Redesigning an antibody Fv against a LuxR-type domain from Pedobacter

The surface covered by this antibody Fv was a patch of helices and adjoining loops, where arginines and lysines lay among exposed hydrophobic side chains. It belonged to an HTH luxR-type domain-containing protein from Pedobacter.

Target sequence: MMNEPKIKSALYTKMPAELRRVKIFSSRELEILRLLAEGLDSKQIGEVLYLSTLTVRKHRQNMQIRHRCSNTAALISFAFRSGFLT

Starting design: VH: QVHLQQSGAELMKPGASVKISCKATGYSFTSDYMEWVKQRPGHGLEWLGEILAKAGYTHYNEKFKGKATFTTDTSSNTAYMQLSSLTSEDSAVYYCSRLVFYEDLWYWGQGTSVTVSS VL: DIVMTQATPSIPVTPGESVSISCRSNKSSLEDDGDHHLYWFLQRPGQSPRLLIFRASQRTSGVPDRFSGSGSGTAFTLRISRVEAADVGIYFCLQLSVNQNTFGAGTKLELK

Computed backbone of the complex, before any changes:
């Protein structure tokens, strides 16, 4: 059910249950957003997360559609303004 | 259990304003979008827009900007849509709806009929 | 603006028949490899819409396998095999995009 890593035990349980089940961004999407904010492209993100470049692009497109963001800068800005990135 | 309960039918005069409520239960209201949809009798559906309660972030269909206004009351888990300057074209059933985007689930309110007498 | 066209406003059917309902957009909402955010709903008289198909081809839980969705890009089809009396109602397609959610005008499935 959750997309979190295998080491999710004690550290992950500090995240409120509501945030873990919030459907605005999945756990995988938050990982991608953080790496986008660091300046990585889809290929580089795929290398870090063990995902294909295609899979990363699919996640990025889905986030842009869901949040009405026409580009990556708008998506990152939205994530910070909404409090999902800090 | 996710449930969206809308306010009752409204009979309105042209030029008035009406405010429709949608009370949400069974999920985290403040961390998800609420969608608003218009359906005229015997016609298709039109998306009016959406609101994210946590941030007050809204997106309006350009066609309905200035006609519809979305607000929320997070203390009561209730979304509102106000329609201003009513005309006969505003006579419709209005739905609130929640798309659980990553689970591909759609929840709909029961609809609120608005009738604008000419 | 995205326009979703359901060219056939009404299809009369006899139970046991198979029918296809088409939905076409003037613009694809997807880049080459993205998900198709294309949905099919059934609305019965006096009821709220019910989701049948998501992402163009995936059945929602509880929807019989005689309902199937297909298509990509700008052209999509909902197929209903072995139509039952309970299948009558209005079928809408919906496409999500960055700027808006766009519904088709609907196709009414009705008994002959």
């Amino acid at each position: 059910m959750m997309n979190e890593p295998k080491i999710k035990s004690a550290l992950y349980t500090k995240m409120p249950a509501e945030l873990r089940r919030v459907k605005i961004f999945s756990s995988r999407e938050l990982e991608i957003l953080r790496l986008l904010a660091e300046g990585l492209d889809s290929k580089q993100i795929g290398e870090v997360l063990y995902l294909s470049t295609l899979t990363v692009r699919k996640h990025r497109q889905n986030m842009q559609i869901r949040h009405r963001c026409s580009n990556t800068a708008a998506l990152i800005s939205f994530a910070f303004r909404s409090g999902f990135l800090t | 259990q996710v449930h969206l309960q809308q306010s009752g039918a409204e009979l309105m005069k042209p030029g008035a304003s009406v405010k429709i409520s949608c009370k949400a239960t069974g999920y985290s209201f403040t961390s998800d979008y609420m969608e608003w949809v218009k359906q005229r009798p015997g016609h298709g559906l039109e998306w009016l827009g959406e609101i994210l309660a946590k941030a007050g972030y809204t997106h309006y269909n350009e066609k309905f900007k200035g006609k519809a206004t979305f607000t929320t009351d997070t203390s009561s888990n209730t979304a509102y849509m106000q329609l201003s300057s009513l005309t006969s074209e505003d006579s419709a059933v209005y739905y609130c709806s929640r798309l659980v985007f990553y689970e591909d689930l759609w929840y709909w309110g029961q609809g609120t009929s608005v009738t604008v007498s000419s | 603006d995205i326009v979703m066209t359901q060219a056939t406003p009404s299809i009369p059917v006899t139970p046991g028949e198979s029918v296809s309902i088409s939905c076409r957009s003037n613009k694809s909402s997807l880049e080459d490899d993205g998900d198709h955010h294309l949905y099919w709903f059934l609305q019965r008289p006096g009821q709220s819409p019910r989701l049948l198909i998501f992402r163009a081809s995936q059945r929602t839980s509880g929807v019989p396998d005689r309902f199937s969705g297909s298509g990509s890009g700008t052209a999509f089809t909902l197929r209903i095999s072995r139509v039952e009396a309970a299948d009558v109602g209005i079928y809408f397609c919906l496409q999500l995009s960055v700027n808006q959610n766009t519904f088709g005008a609907g196709t009414k499935l009705e008994l002959k």

All structures and changes in binding were predicted by computation, and none was checked by measurement. Binder residues carry the prefix H: for the heavy chain or L: for the light chain, and target residues carry none. Numbering runs sequentially along each chain and follows no antibody scheme. Each mutant was made from the best design so far and compared with it.

1. The first mutant combined H:K54R and H:V100M. H:K54, in CDR-H2, had grazed S82 and F84, while H:V100, in CDR-H3, had no lasting contact. Set against the starting design, the mutant was predicted to be an equivalent binder, and neither swap was kept. The pose shifted, but the arginine only brushed R21, I24 and F84, and the methionine found no partner.

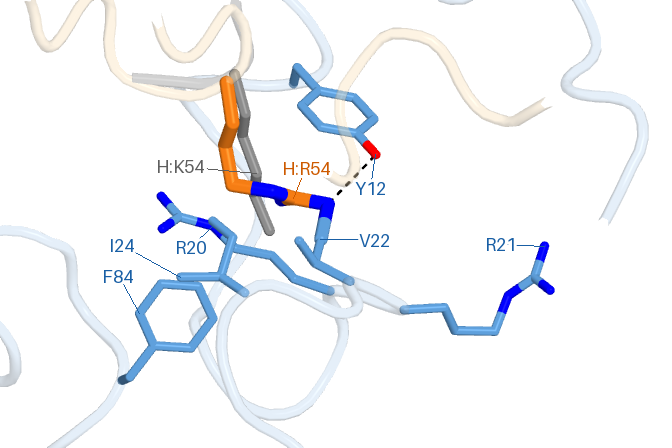
H:K54R near Y12, R20, R21, V22, I24 and F84, with the old binder laid onto the new pose, the old side chain gray, the new one orange and target residues blue. Each close-up shows one of several predicted models, with close polar atoms joined by dashes; the text follows the consensus of the predictions, so the two can differ.

2. H:E103T, in CDR-H3, was paired with L:L96R, in CDR-L3. The glutamate had no stable contact, and the leucine had just reached I65. Against the starting design, the pair likely tied on predicted binding and was dropped. In a shifted pose, L:R96 lay near the like charge of R68, which may have offset a new backbone hydrogen bond between L:Q100 and R68.

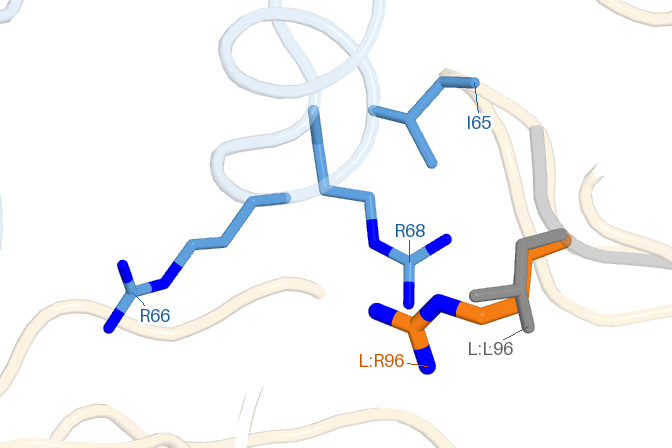
L:L96R near I65, R66 and R68, with the old binder laid onto the new pose.

3. H:S31D replaced a CDR-H1 serine that rested against V22. In the model, the swap rendered the binder no more or less sticky toward the target, so the serine stayed. The aspartate only skimmed V22 and I24, whose hydrophobic side chains offered its charge no partner, and L:D35 lost its salt bridge with K58.

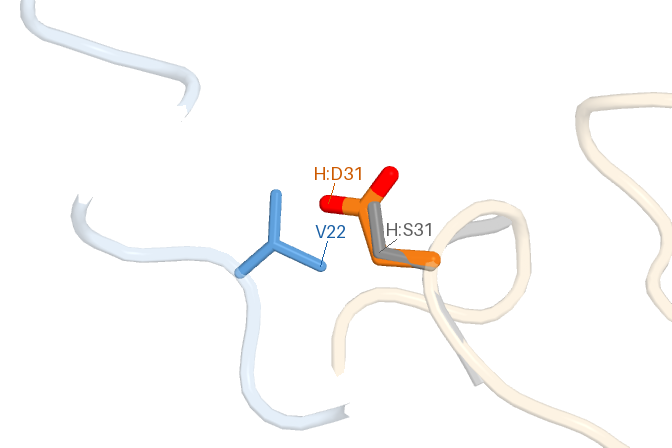
H:S31D beside V22.

4. H:Y57R replaced a CDR-H2 tyrosine that lay against F78. Set against the starting design, this mutant was predicted to be a stronger binder and became the best design so far. The arginine kept the F78 contact and hydrogen-bonded to the backbone of H67. As the pose shifted, H:D32 settled against V22, H:K54 against I24 and H:F101 against I65. Arginine can lie along an aromatic ring while donating hydrogen bonds from its tip, and these gains probably outweighed the nearby positive charge of R81.

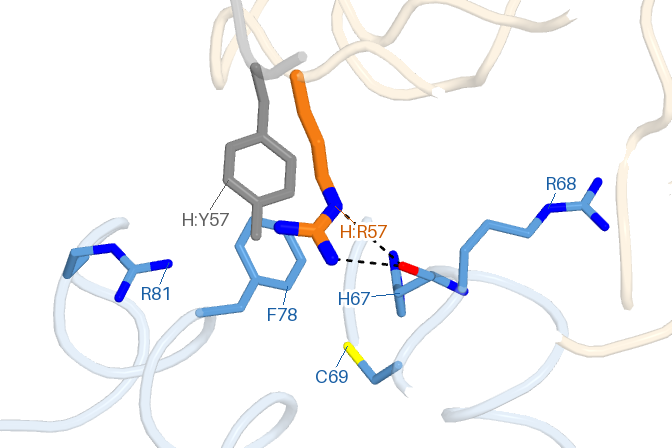
H:Y57R with H67, R68, C69, F78 and R81.

5. H:F101S removed a CDR-H3 ring nestled against N62, I65 and R66. Against the best design so far, now carrying H:Y57R, it likely lost on predicted binding and was discarded. The pose shifted and the serine formed a hydrogen bond to R66, apparently a poor exchange for the broad packing surface of phenylalanine.

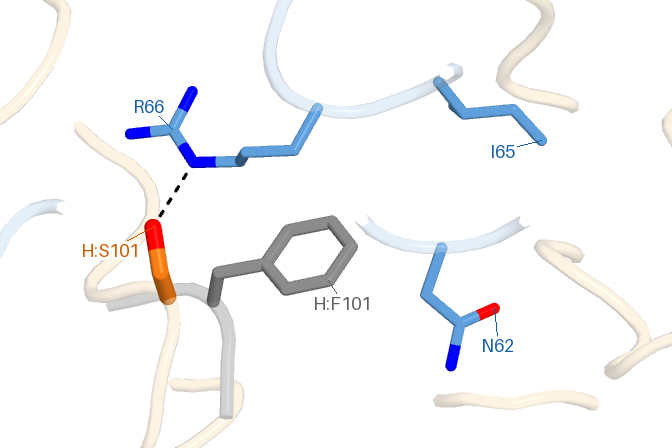
H:F101S with N62, I65 and R66.

6. L:Q58N shortened a CDR-L2 glutamine that had no steady hold on the target. The swap left the modelled binder about as sticky as before and was not retained. The asparagine also went unpartnered, so the position probably lay too far from the interface for its length to matter.

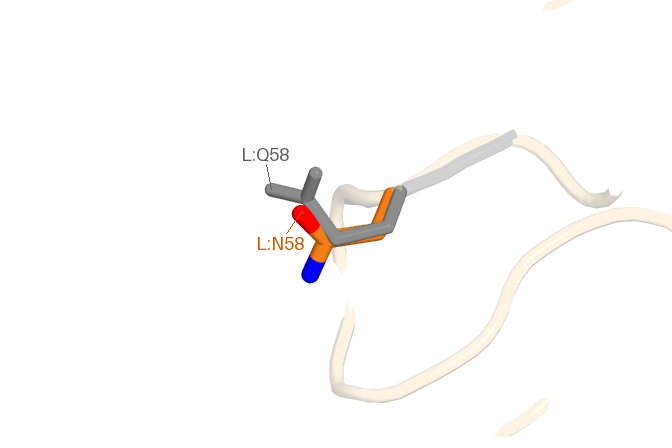
L:Q58N, with the old binder laid onto the new pose and no target residue close enough to draw.

7. H:F101L came with L:H37R, in CDR-L1. The phenylalanine had covered N62, I65 and R66, while the histidine had hydrogen-bonded to N62 and leaned on I65. Set against the best design so far, the mutant was a weaker binder in the prediction and was dropped. Both new residues kept those contacts, and L:E31 and L:D33 gained some. However, H:D32 lost its packing with V22, H:K54 its packing with I24, and H:Y102 its hydrogen bond to E29. These losses may explain the result, but neither swap could be blamed alone.

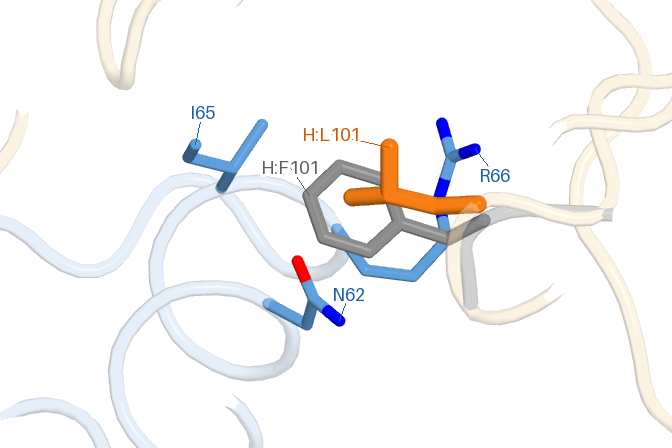
H:F101L near N62, I65 and R66, with the old binder laid onto the new pose.

8. H:Y27T, in CDR-H1, was combined with L:S97F, in CDR-L3. The tyrosine had grazed E18, and the serine had made a backbone hydrogen bond to R68. Against the best design so far, the pair likely tied on computed binding and was set aside. The threonine made no lasting contact, and L:F97 kept the bond, presumably because it needed no particular side chain. Gains at H:S31 came with packing losses elsewhere.

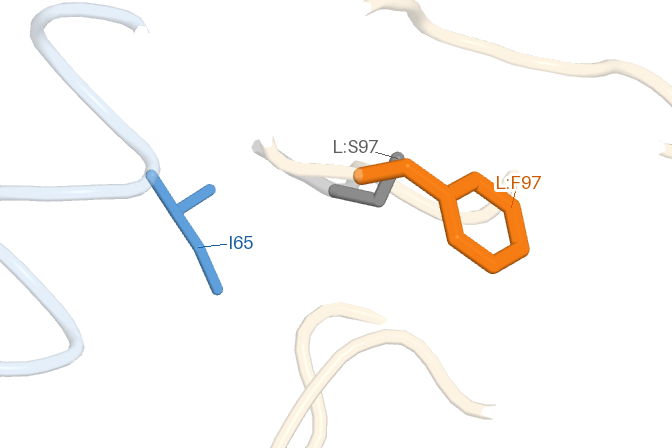
L:S97F beside I65.

9. H:S31V changed a serine that by now only brushed V22, I24 and R66. The swap was predicted to make the binder neither more nor less sticky and was not kept. Valine fitted against V22 and I24 and made a backbone hydrogen bond to R66. The contacts did not explain why this closer hydrophobic fit brought no gain.

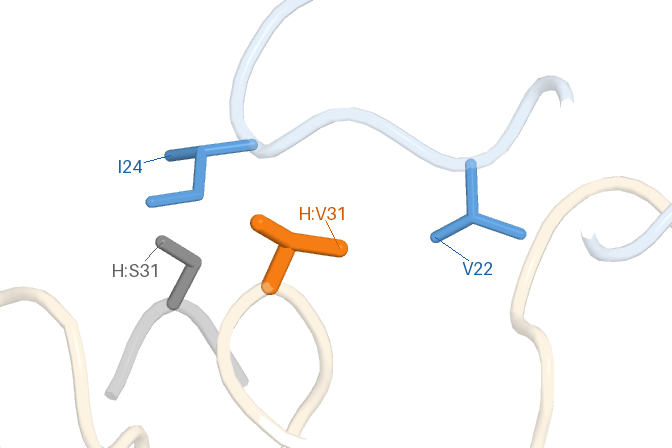
H:S31V with V22 and I24.

10. H:F101D put a carboxylate in place of the ring that lay across N62, I65 and R66. Set against the best design so far, the mutant was computed to be a weaker binder and was discarded. The aspartate held no stable contact, even with the positive R66. As with serine, a short polar side chain seemed unable to replace the lost packing.

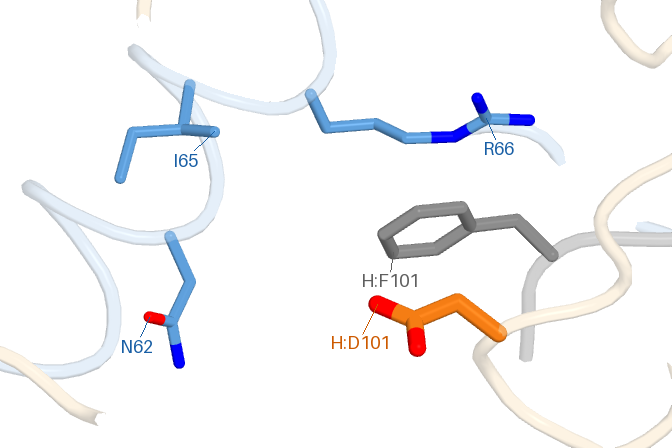
H:F101D with N62, I65 and R66.

11. H:E50N neutralized a CDR-H2 glutamate that pressed against R68 and formed a salt bridge with it. Against the best design so far, the swap likely tied on predicted binding, and the glutamate stayed. The asparagine scarcely reached R68, and L:Q100 also lost its bond to that residue. A salt bridge can contribute little once the cost of shedding water is paid, which may have been the case here.

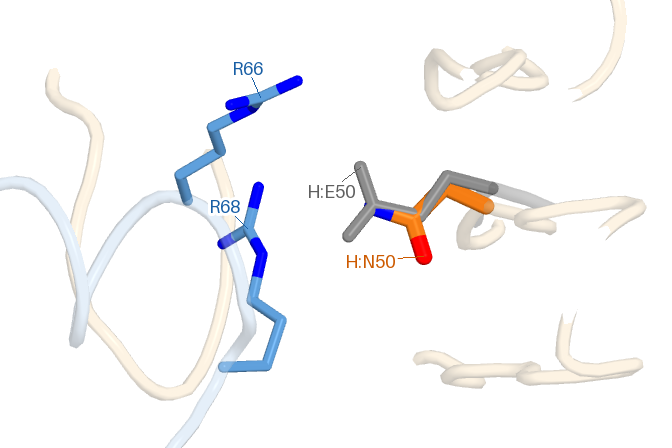
H:E50N with R66 and R68.

12. H:E103T was next made alone, at a glutamate that now skimmed K6 and Y12. It left the binder's predicted stickiness about the same and was not carried forward. The threonine found no steady partner, suggesting that those faint contacts had mattered little. Nearby, H:V100 gained packing with V22 while H:Y102 lost packing with E29.

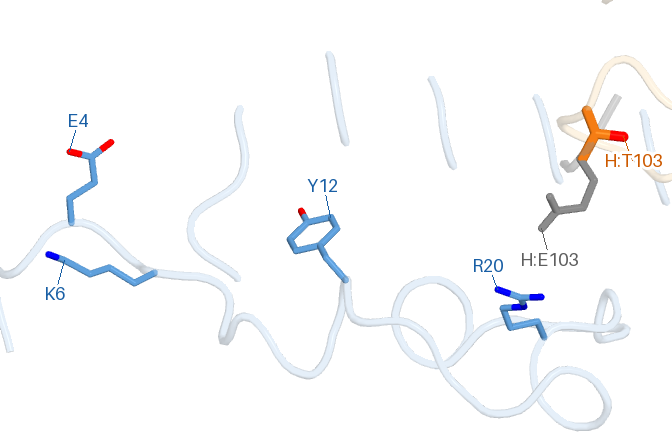
H:E103T with E4, K6, Y12 and R20.

13. H:R57K was paired with H:F101L. The arginine had bonded to the H67 backbone and lain against F78 near R81, while the phenylalanine had covered N62, I65 and R66. Set against the best design so far, the mutant was predicted to bind more weakly and was dropped. In a shifted pose, lysine kept the H67 and F78 contacts, but leucine lost R66, and H:Y102 again lost its bond to E29. The earlier results at H:F101 made leucine the likelier cause, although it was never tested alone.

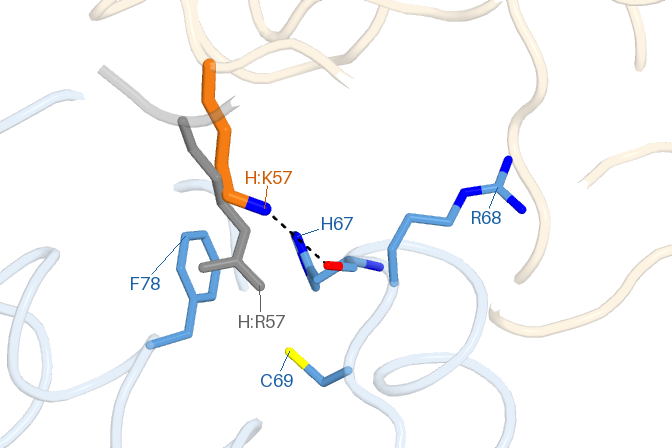
H:R57K with H67, R68, C69 and F78.

14. H:L52R and H:R57K both altered CDR-H2, where the leucine had rested on I24 and the arginine had held H67 and F78. Against the best design so far, the pair likely lost on predicted binding by a wide margin and was discarded. The pose shifted, and H:R52 left I24 and only grazed F78 and S82. H:K57 lost both contacts yet stayed near the positive R81. Since lysine had kept those contacts in the previous mutant, placing a long charged residue at the hydrophobic H:L52 site probably disturbed the loop, though that swap was not isolated.

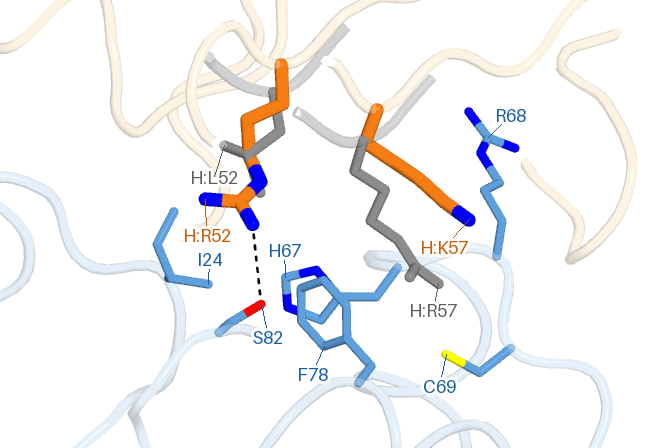
H:R57K and H:L52R with I24, H67, R68, C69, F78 and S82.

15. L:N101V replaced a CDR-L3 asparagine that hydrogen-bonded to R68. In the model, it rendered the binder no more or less sticky, and the asparagine was retained. Valine, whose side chain cannot form that bond, only brushed R68, and H:W47, L:V98 and L:Q100 also lost contacts with that arginine. The contacts did not explain why these losses were tolerated.

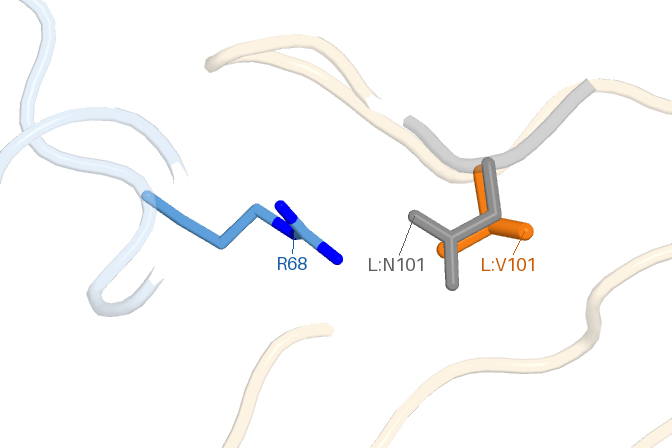
L:N101V beside R68.

16. H:E35Q removed the charge from a CDR-H1 glutamate that lightly touched R68. Set against the best design so far, the mutant was expected to be an equivalent binder and was not kept. Glutamine touched R68 just as lightly. The glutamate's original salt bridge with R66 was already absent, so there was probably little to lose.

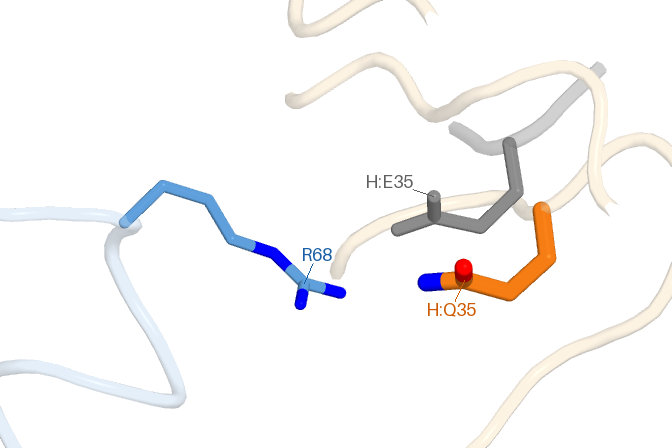
H:E35Q beside R68.

17. H:S28D, in CDR-H1, came with H:A55L, in CDR-H2. The serine had no lasting contact, and the alanine had sat against F78. Against the best design so far, the pair likely won on predicted binding, and both swaps were carried forward. The aspartate only grazed R21, whereas the leucine spread across I24, F78 and S82. Fuller coverage of this largely hydrophobic patch was the likelier reason, although attraction between H:D28 and R21 may have helped, and neither swap was tested alone.

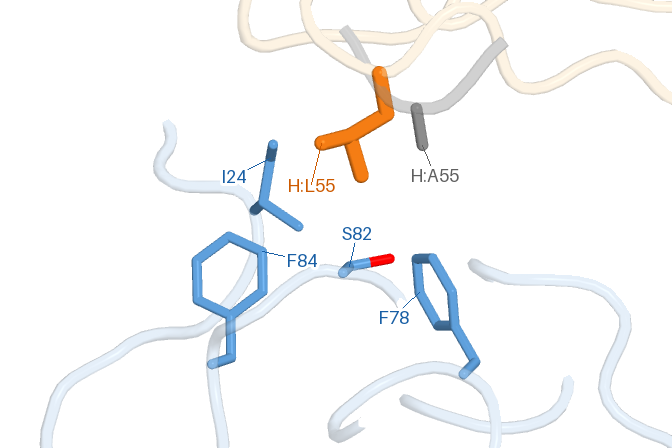
H:A55L with I24, F78, S82 and F84.

18. L:S97G removed the side chain from the serine whose backbone bonded to R68. The swap was predicted to leave the binder as sticky as the best design so far, and the serine stayed. Glycine preserved the bond, as phenylalanine had, which suggested that this position worked through its main chain.

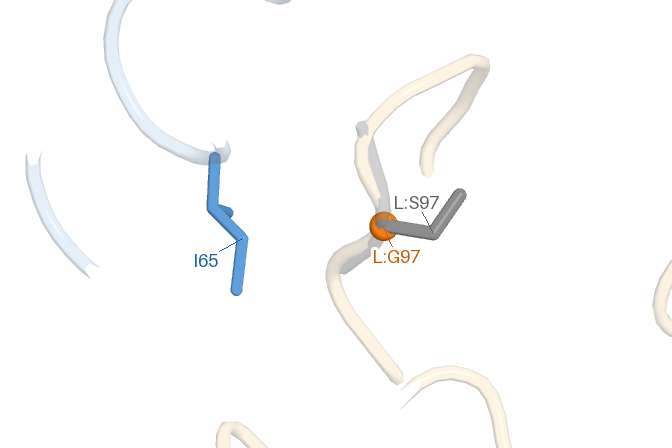
L:S97G beside I65.

The best design overall was mutant 17, which carried H:S28D, H:A55L and H:Y57R with an unchanged light chain. It was predicted to bind far better than the starting design, and its interface was modelled with confidence.

Final design: VH: QVHLQQSGAELMKPGASVKISCKATGYDFTSDYMEWVKQRPGHGLEWLGEILAKLGRTHYNEKFKGKATFTTDTSSNTAYMQLSSLTSEDSAVYYCSRLVFYEDLWYWGQGTSVTVSS VL: DIVMTQATPSIPVTPGESVSISCRSNKSSLEDDGDHHLYWFLQRPGQSPRLLIFRASQRTSGVPDRFSGSGSGTAFTLRISRVEAADVGIYFCLQLSVNQNTFGAGTKLELK

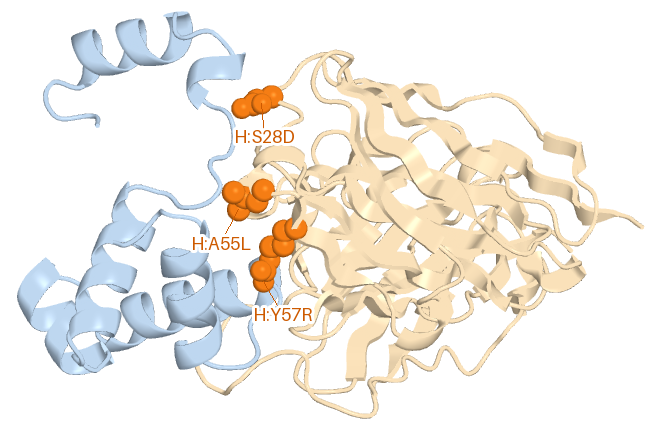
The whole final complex, with the target pale blue, the binder pale orange and the side chains that differ from the start shown as orange spheres.

For this target, the predictions favored a CDR-H2 that covered the hydrophobic surface around I24 and F78. That meant leucines at H:52 and H:55, the latter introduced alongside H:D28, and an arginine at H:57 that could lie against F78 while bonding to the H67 backbone. In CDR-H3 they favored a large aromatic side chain at H:101, spanning N62, I65 and R66. Every mutant lacking that phenylalanine was predicted to bind more weakly.

Around this packing, the favored design met the target's positive charges with acids: H:D32 paired with R66, H:E50 with R68, L:D33 with the target's R57, and L:D35 with K58. Of these, only H:E50 was varied, and it tolerated asparagine. H:Y33, H:Y102 and L:V98 supplied further contacts but were never swapped, while the changes tried at H:31, H:35, H:103, L:58, L:97 and L:101 made little predicted difference. The predictions argued against small polar or acidic residues at H:101 and, less directly, against leucine there or a positive charge at H:52. Even on so basic a surface, they favored keeping hydrophobic packing over trading it for a complementary charge.